Substitutions in a minibinder against a HicB-like antitoxin

A leucine in one of the target's strands offered a binder both backbone hydrogen bonds and a hydrophobic side chain to rest against. The target was a HicB-like antitoxin domain-containing protein from Eubacteriales, and its partner was a 93-residue minibinder. All structures and all changes in binding came from prediction, not from measurement.

Target sequence: MKVTYPVIFTDVNTNILVEVPDLGILTEANEEGKEKSSISDAIEMARDAIGLVCINLQDENKPIPEPTTIKDIDVMKGTFAEYGKGIVSLINVDLTAYKKMNNGLNLKSTFS

Starting binder sequence: LRKLSEAERRNIEEVTELVMRALERVARGEASSVDIRFRVASSGIPVSLKVYLGYVRIDTEGKISQIYRGPPPFGLSPEVKRQLLRRVLRSLE

Modelled complex:
Amino acid sequence: MKVTYPVIFTDVNTNILVEVPDLGILTEANEEGKEKSSISDAIEMARDAIGLVCINLQDENKPIPEPTTIKDIDVMKGTFAEYGKGIVSLINVDLTAYKKMNNGLNLKSTFS
Amino acid sequence: LRKLSEAERRNIEEVTELVMRALERVARGEASSVDIRFRVASSGIPVSLKVYLGYVRIDTEGKISQIYRGPPPFGLSPEVKRQLLRRVLRSLE
Repeated sequence: MKVTYPVIFTDVNTNILVEVPDLGILTEANEEGKEKSSISDAIEMARDAIGLVCINLQDENKPIPEPTTIKDIDVMKGTFAEYGKGIVSLINVDLTAYKKMNNGLNLKSTFS
Repeated sequence: LRKLSEAERRNIEEVTELVMRALERVARGEASSVDIRFRVASSGIPVSLKVYLGYVRIDTEGKISQIYRGPPPFGLSPEVKRQLLRRVLRSLE
């Protein structure tokens, strides 16, 4: 099963702040030992967070929220809007592949 | 960025440290989750935080958000966690 969500990326010079409004996800990219995180790191963090939240919803038999149409995302209403003007991109996650890649993780203990 | 009052800054720092201690307790297995409740300094709006292994759930009068923090190897350094928490808490002011 594949899901696609609009994600807001806000560059704050050393880090990139990440918000997935439809899932209420707030996080950031931080590449350990680096002075500045890349957009590539922020995308991977977004994909991991989306995968984890969606798998947990499935495991709890809860509906996965429908994505907001990207043109309806107002970055100025985002959680991190005061830190800069965000950029919106569509991020796709294959939940089947995500679950296989993370088979050794205790997903339920991260949400209990 | 708008200028924060002394009360706003102090509240953000105090709640940040409470969350950091809660994350450590959960990481050590001393609890499965920790509840933290506070009021926004500028508005008095009540906020409930629930700190789990790898994320923090935020409830502001029914609006739910989640700070995704992931455990190692996916986790953020303590310094980055503090910065992210401060930014999120500031957004509530």

The binder's fourth strand paired with the backbone of target G24 and L26, while its second helix lay across target L26, E28, F80 and Y83. Each trial introduced substitutions into the current lead, which was initially this starting design.

Trial 1. F74R replaced a binder loop phenylalanine that grazed target M45 and D48. The variant scored far below the current lead. It could not be placed reliably on the target, and the faint original contacts did not explain so large a drop.

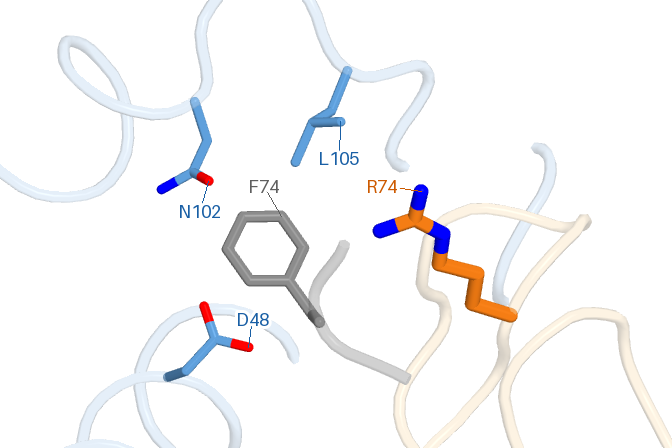
F74R overlaid on the earlier pose near target D48, N102 and L105, with the old side chain gray, the new one orange and target residues blue. The close-ups each come from a single predicted structure, whose polar contacts are dashed; the text goes by what most predictions agree on, which may be fewer bonds.

Trial 2. Q66Y altered the binder's fourth strand, where glutamine hydrogen-bonded to the backbone of target L23 and paired through its main chain with G24 and L26. The substitution was predicted to be very harmful. No dependable binding mode emerged; losing the bond to L23 may have mattered in this background.

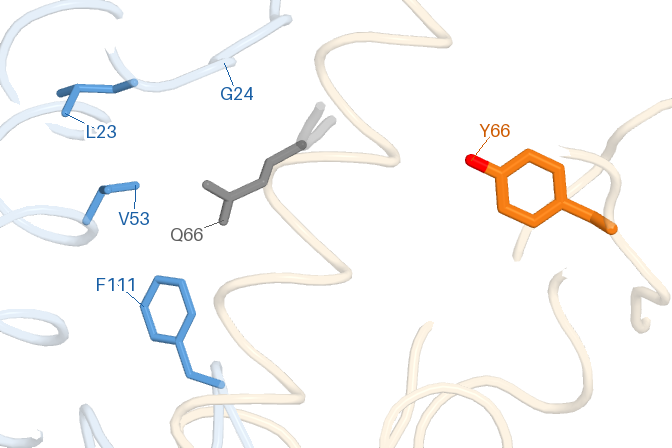
Q66Y overlaid on the earlier pose, with target L23, G24 and V53.

Trial 3. V80S exchanged a valine in the binder's second helix that rested against target E28 and N30. It was predicted to destabilize the complex greatly. The serine's contacts were uncertain, but the starting design may have depended on valine's nonpolar bulk.

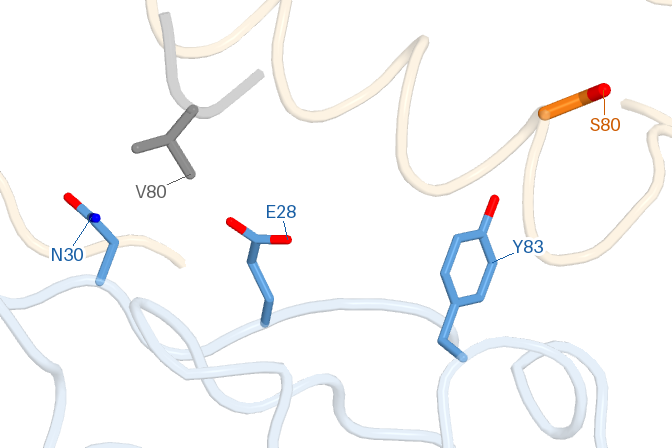
V80S on the earlier pose, beside target E28 and N30.

Trial 4. L1W enlarged the binder's first residue, which lay against target E82 and Y83. This design scored far below the current lead. Its placement was unresolved, and the indole ring was perhaps too large for the space that leucine occupied.

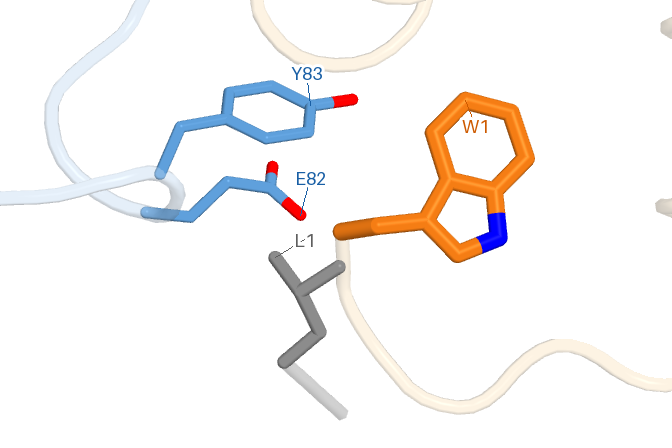
L1W on the earlier pose, with target E82 and Y83.

Trial 5. V88S changed a binder helix valine nestled against target L26 and F80. The change was predicted to be very harmful. Although no reliable complex was obtained, a small hydroxyl-bearing side chain would probably have covered these hydrophobic residues poorly.

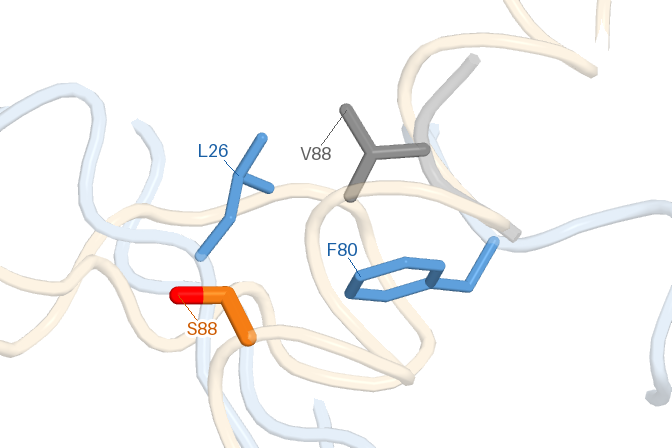
V88S superposed on the earlier pose, with target L26 and F80.

Trial 6. Y68S and R90P were made together. Binder Y68 hydrogen-bonded through its backbone to target L26 and T27, contacted T27, M45, A49 and L52, and both touched and hydrogen-bonded to D48. Binder R90 lay against target E82 and Y83, forming a salt bridge with the former. The pair scored far below the current lead, with no trustworthy arrangement. Either removing the aromatic ring or putting proline in a helix could have been responsible.

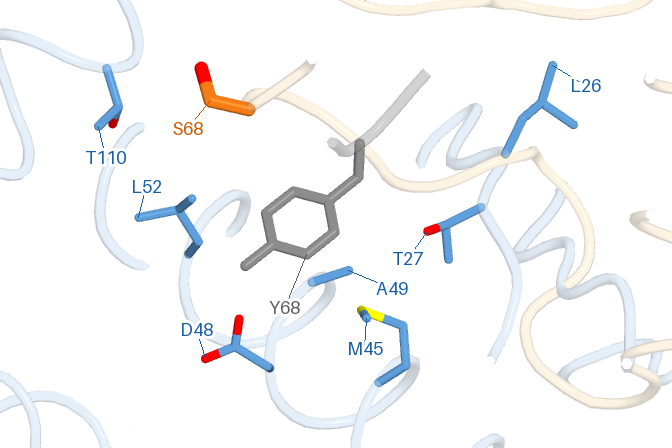
Y68S on the earlier pose, among target M45, D48, A49 and L52.

Trial 7. S91N lengthened a serine near the end of the binder's second helix that contacted target T79. Strong destabilization of the complex was predicted. The new contacts could not be established, so crowding by the larger amide remained only a possibility.

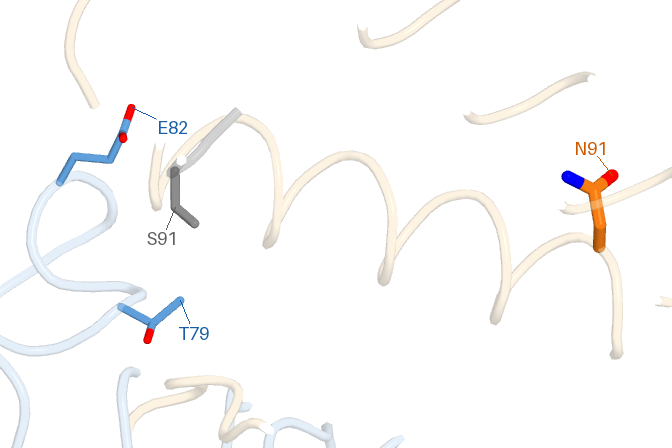
S91N overlaid on the earlier pose, near target T79 and E82.

Trial 8. L84F and V88I enlarged neighbors on one face of the binder's helix. The leucine had contacted target T27, E28 and F80, and the valine target L26 and F80. Together the substitutions were predicted to be very harmful. The binder had no clear placement, perhaps because this face lacked room for more bulk, even when hydrophobic.

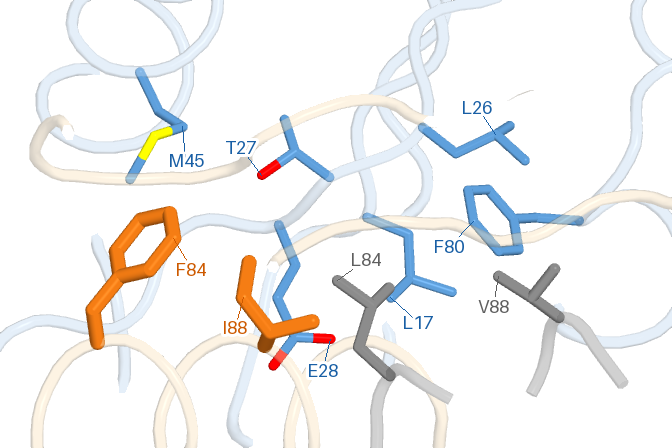
L84F and V88I on the earlier pose, with target L26, T27, E28 and F80.

Trial 9. F74G removed the binder ring that skimmed target M45 and D48, while L84Y replaced the leucine against target T27, E28 and F80. The variant scored far below the current lead. Its geometry was uncertain; a looser loop, an oversized helix residue or both may have contributed.

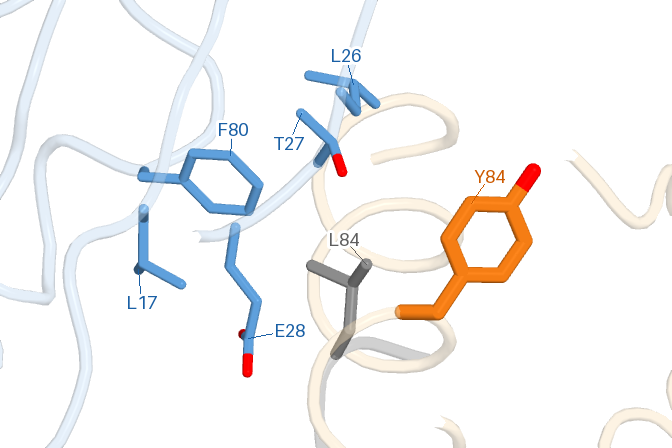
L84Y superposed on the earlier pose, with target T27, E28 and F80.

Trial 10. L84Y, at the same site against target T27, E28 and F80, was combined with R86D, at a binder helix arginine that only brushed target Y83. This combination was predicted to destabilize the complex severely, and it yielded no credible interface. The recurrence of an aromatic residue at binder position 84 suggested crowding, although added negative charge near an acidic surface could also have hurt.

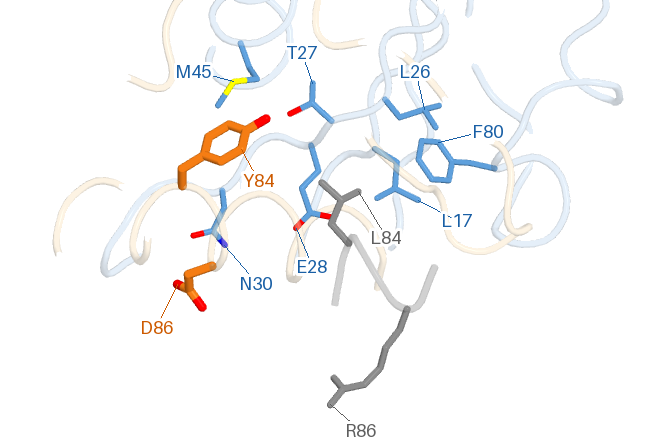
L84Y and R86D on the earlier pose, with target L17, T27, E28 and F80.

Trial 11. G54N changed a binder loop glycine with no persistent target contact, and Q66Y replaced the glutamine bonded to the backbone of target L23, G24 and L26. The variant scored above the current lead and took its place, carrying both substitutions forward. Binder Y66 kept the strand pairing, gave up the bond to target L23 and leaned on target V53, while binder N54 made no lasting contact. Since Q66Y alone had been strongly disfavored, G54N made the difference in that background, possibly through loop conformation. Whether it would have helped without the tyrosine was not tested.

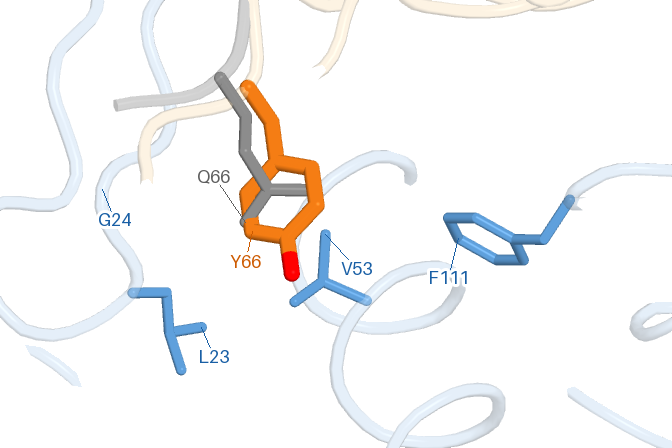
Q66Y with target L23, G24, V53 and F111.

Trial 12. Q83I and L84Q altered adjacent binder helix residues, the first without regular target contact and the second against target T27, E28 and F80. They were predicted to be harmful. Binder Q84 retained only target E28, and I83 remained uninvolved. Binder S77 gained a backbone hydrogen bond to target E32 and binder R87 a salt bridge to target E28, but binder L76 and R87 lost their packing against target E28 and F80, respectively. The polar gains apparently did not repay the lost packing.

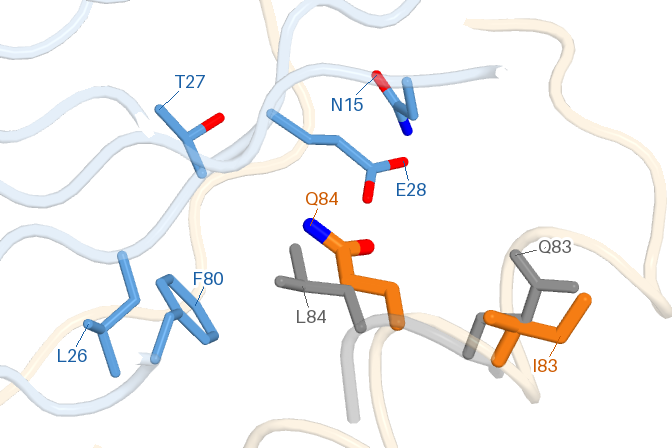
L84Q and Q83I with target T27, E28 and F80.

Trial 13. G70F added a ring at a binder loop glycine in marginal contact with target M45. It scored below the current lead. The phenylalanine found no consistent partner, so it may have cost glycine's backbone freedom while burying nothing against the target.

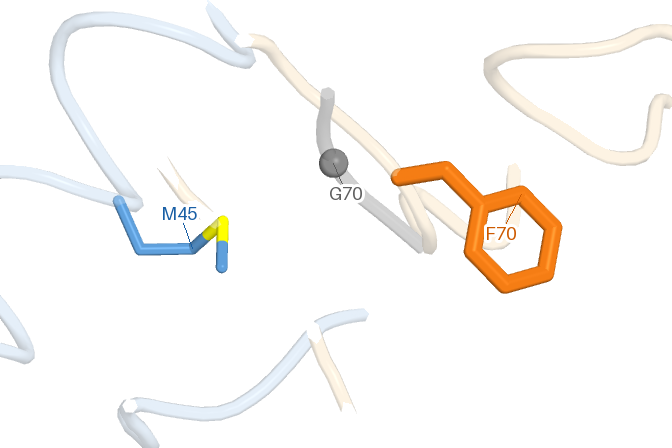
G70F with target M45.

Trial 14. Y52I replaced a binder loop tyrosine lacking sustained target contact, and I67F a fourth-strand isoleucine that lightly touched target L26. The pair was predicted to destabilize the complex greatly. No binding mode could be assigned with confidence. A ring between binder Y66 and Y68 might have disturbed strand pairing, but the two effects were not separated.

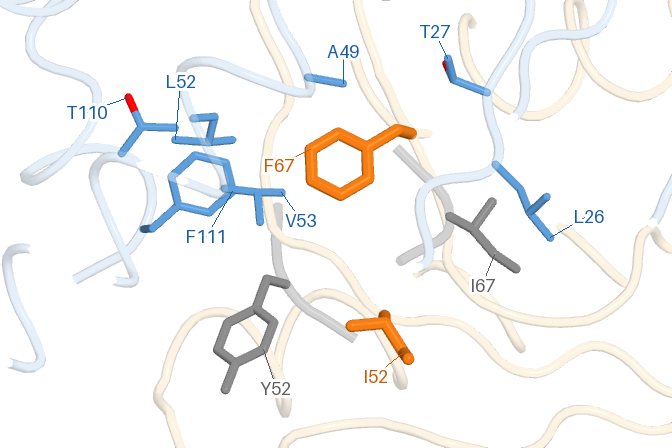
I67F and Y52I with target L26, T27, L52 and F111.

Trial 15. R69F exchanged a binder loop arginine that grazed target M45. It was predicted to be helpful, and the variant became the current lead. The phenylalanine itself still only skimmed M45, but binder L76 now settled against that methionine, while binder R87 lost contact with target F80. The benefit was therefore probably indirect, perhaps arising from a repositioned loop.

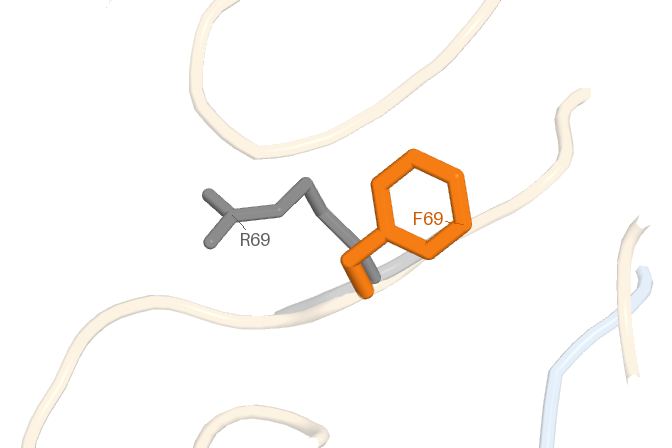
R69F, with no target residue near enough to be drawn.

Trial 16. A41V changed a binder loop alanine without stable target contact, and V80S replaced the valine against target E28 and N30. The pair was predicted to be harmless, scoring about level with the current lead, which was retained. Binder V41 made no regular contact, and S80 only brushed target E28. Given the large penalty in trial 3, the newer background may have depended less on this valine, or A41V may have compensated.

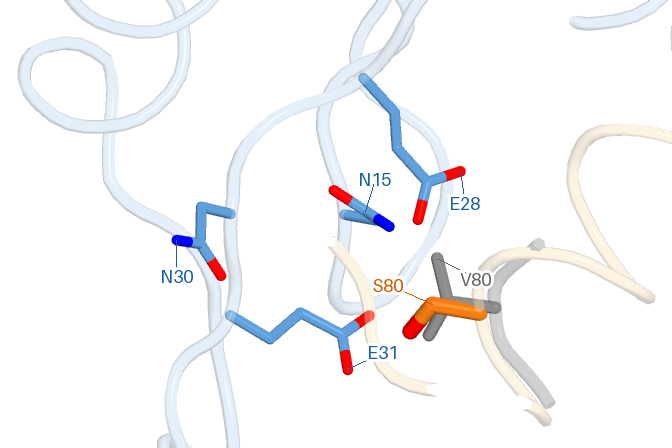
V80S with target N15, E28, N30 and E31.

Trial 17. Y68L replaced the binder tyrosine spanning target T27, M45, D48, A49 and L52, and P71Y a loop proline at the fringe of target D48. The variant scored below the current lead. Binder L68 preserved the backbone hydrogen bonds but lost the bond to D48 and packed only against A49, while binder Y71 reached target L52 and T110. Binder Y52, R87 and S91 gained contacts with target F111, F80 and T79, respectively, whereas binder Y55, Y66 and L76 lost theirs with target L52, V53 and M45. The gains seemingly did not offset poorer coverage of the target helix.

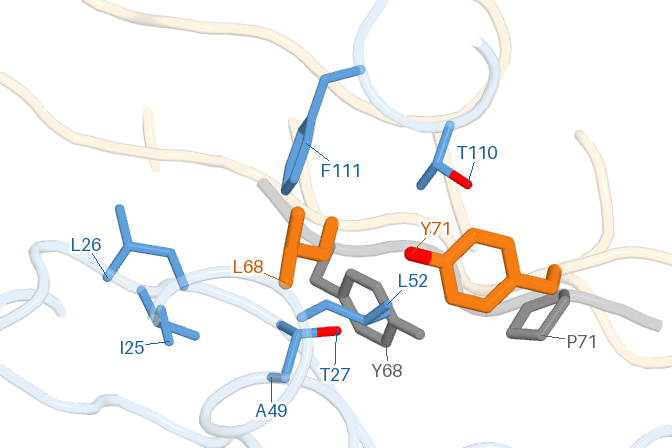
Y68L and P71Y with target L26, A49, L52 and T110.

The best design overall was that of trial 15, carrying G54N, Q66Y and R69F. It scored far above the starting design, and its interface was predicted with confidence.

Final binder sequence: LRKLSEAERRNIEEVTELVMRALERVARGEASSVDIRFRVASSGIPVSLKVYLNYVRIDTEGKISYIYFGPPPFGLSPEVKRQLLRRVLRSLE

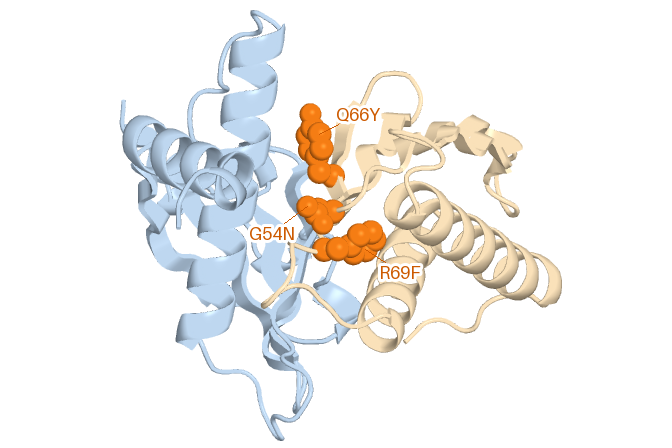
The final complex, with the target pale blue, the binder pale orange and side chains differing from the start as orange spheres.

The predictions favored a binder strand paired with target G24 and L26, with tyrosines covering the adjacent target helix. Binder Y68 spanned target M45 to L52 and hydrogen-bonded to D48, binder Y55 met target L52 and N56, and binder Y66 reached target V53, although it was favored only alongside N54. Phenylalanine was preferred to arginine at binder position 69. On the binder's helix, the favored designs had moderate aliphatic side chains, L84 against target T27 and V88 against target L26 and F80, together with R87 over target L17 and Y83 and R90 salt-bridged to target E82. The need for binder V80 depended on the background. The predictions argued for keeping binder L1, G70, F74 and S91, and against serine at position 88. On the weaker evidence of paired substitutions, they also disfavored a smaller residue at position 68 and an aromatic or polar one at 84.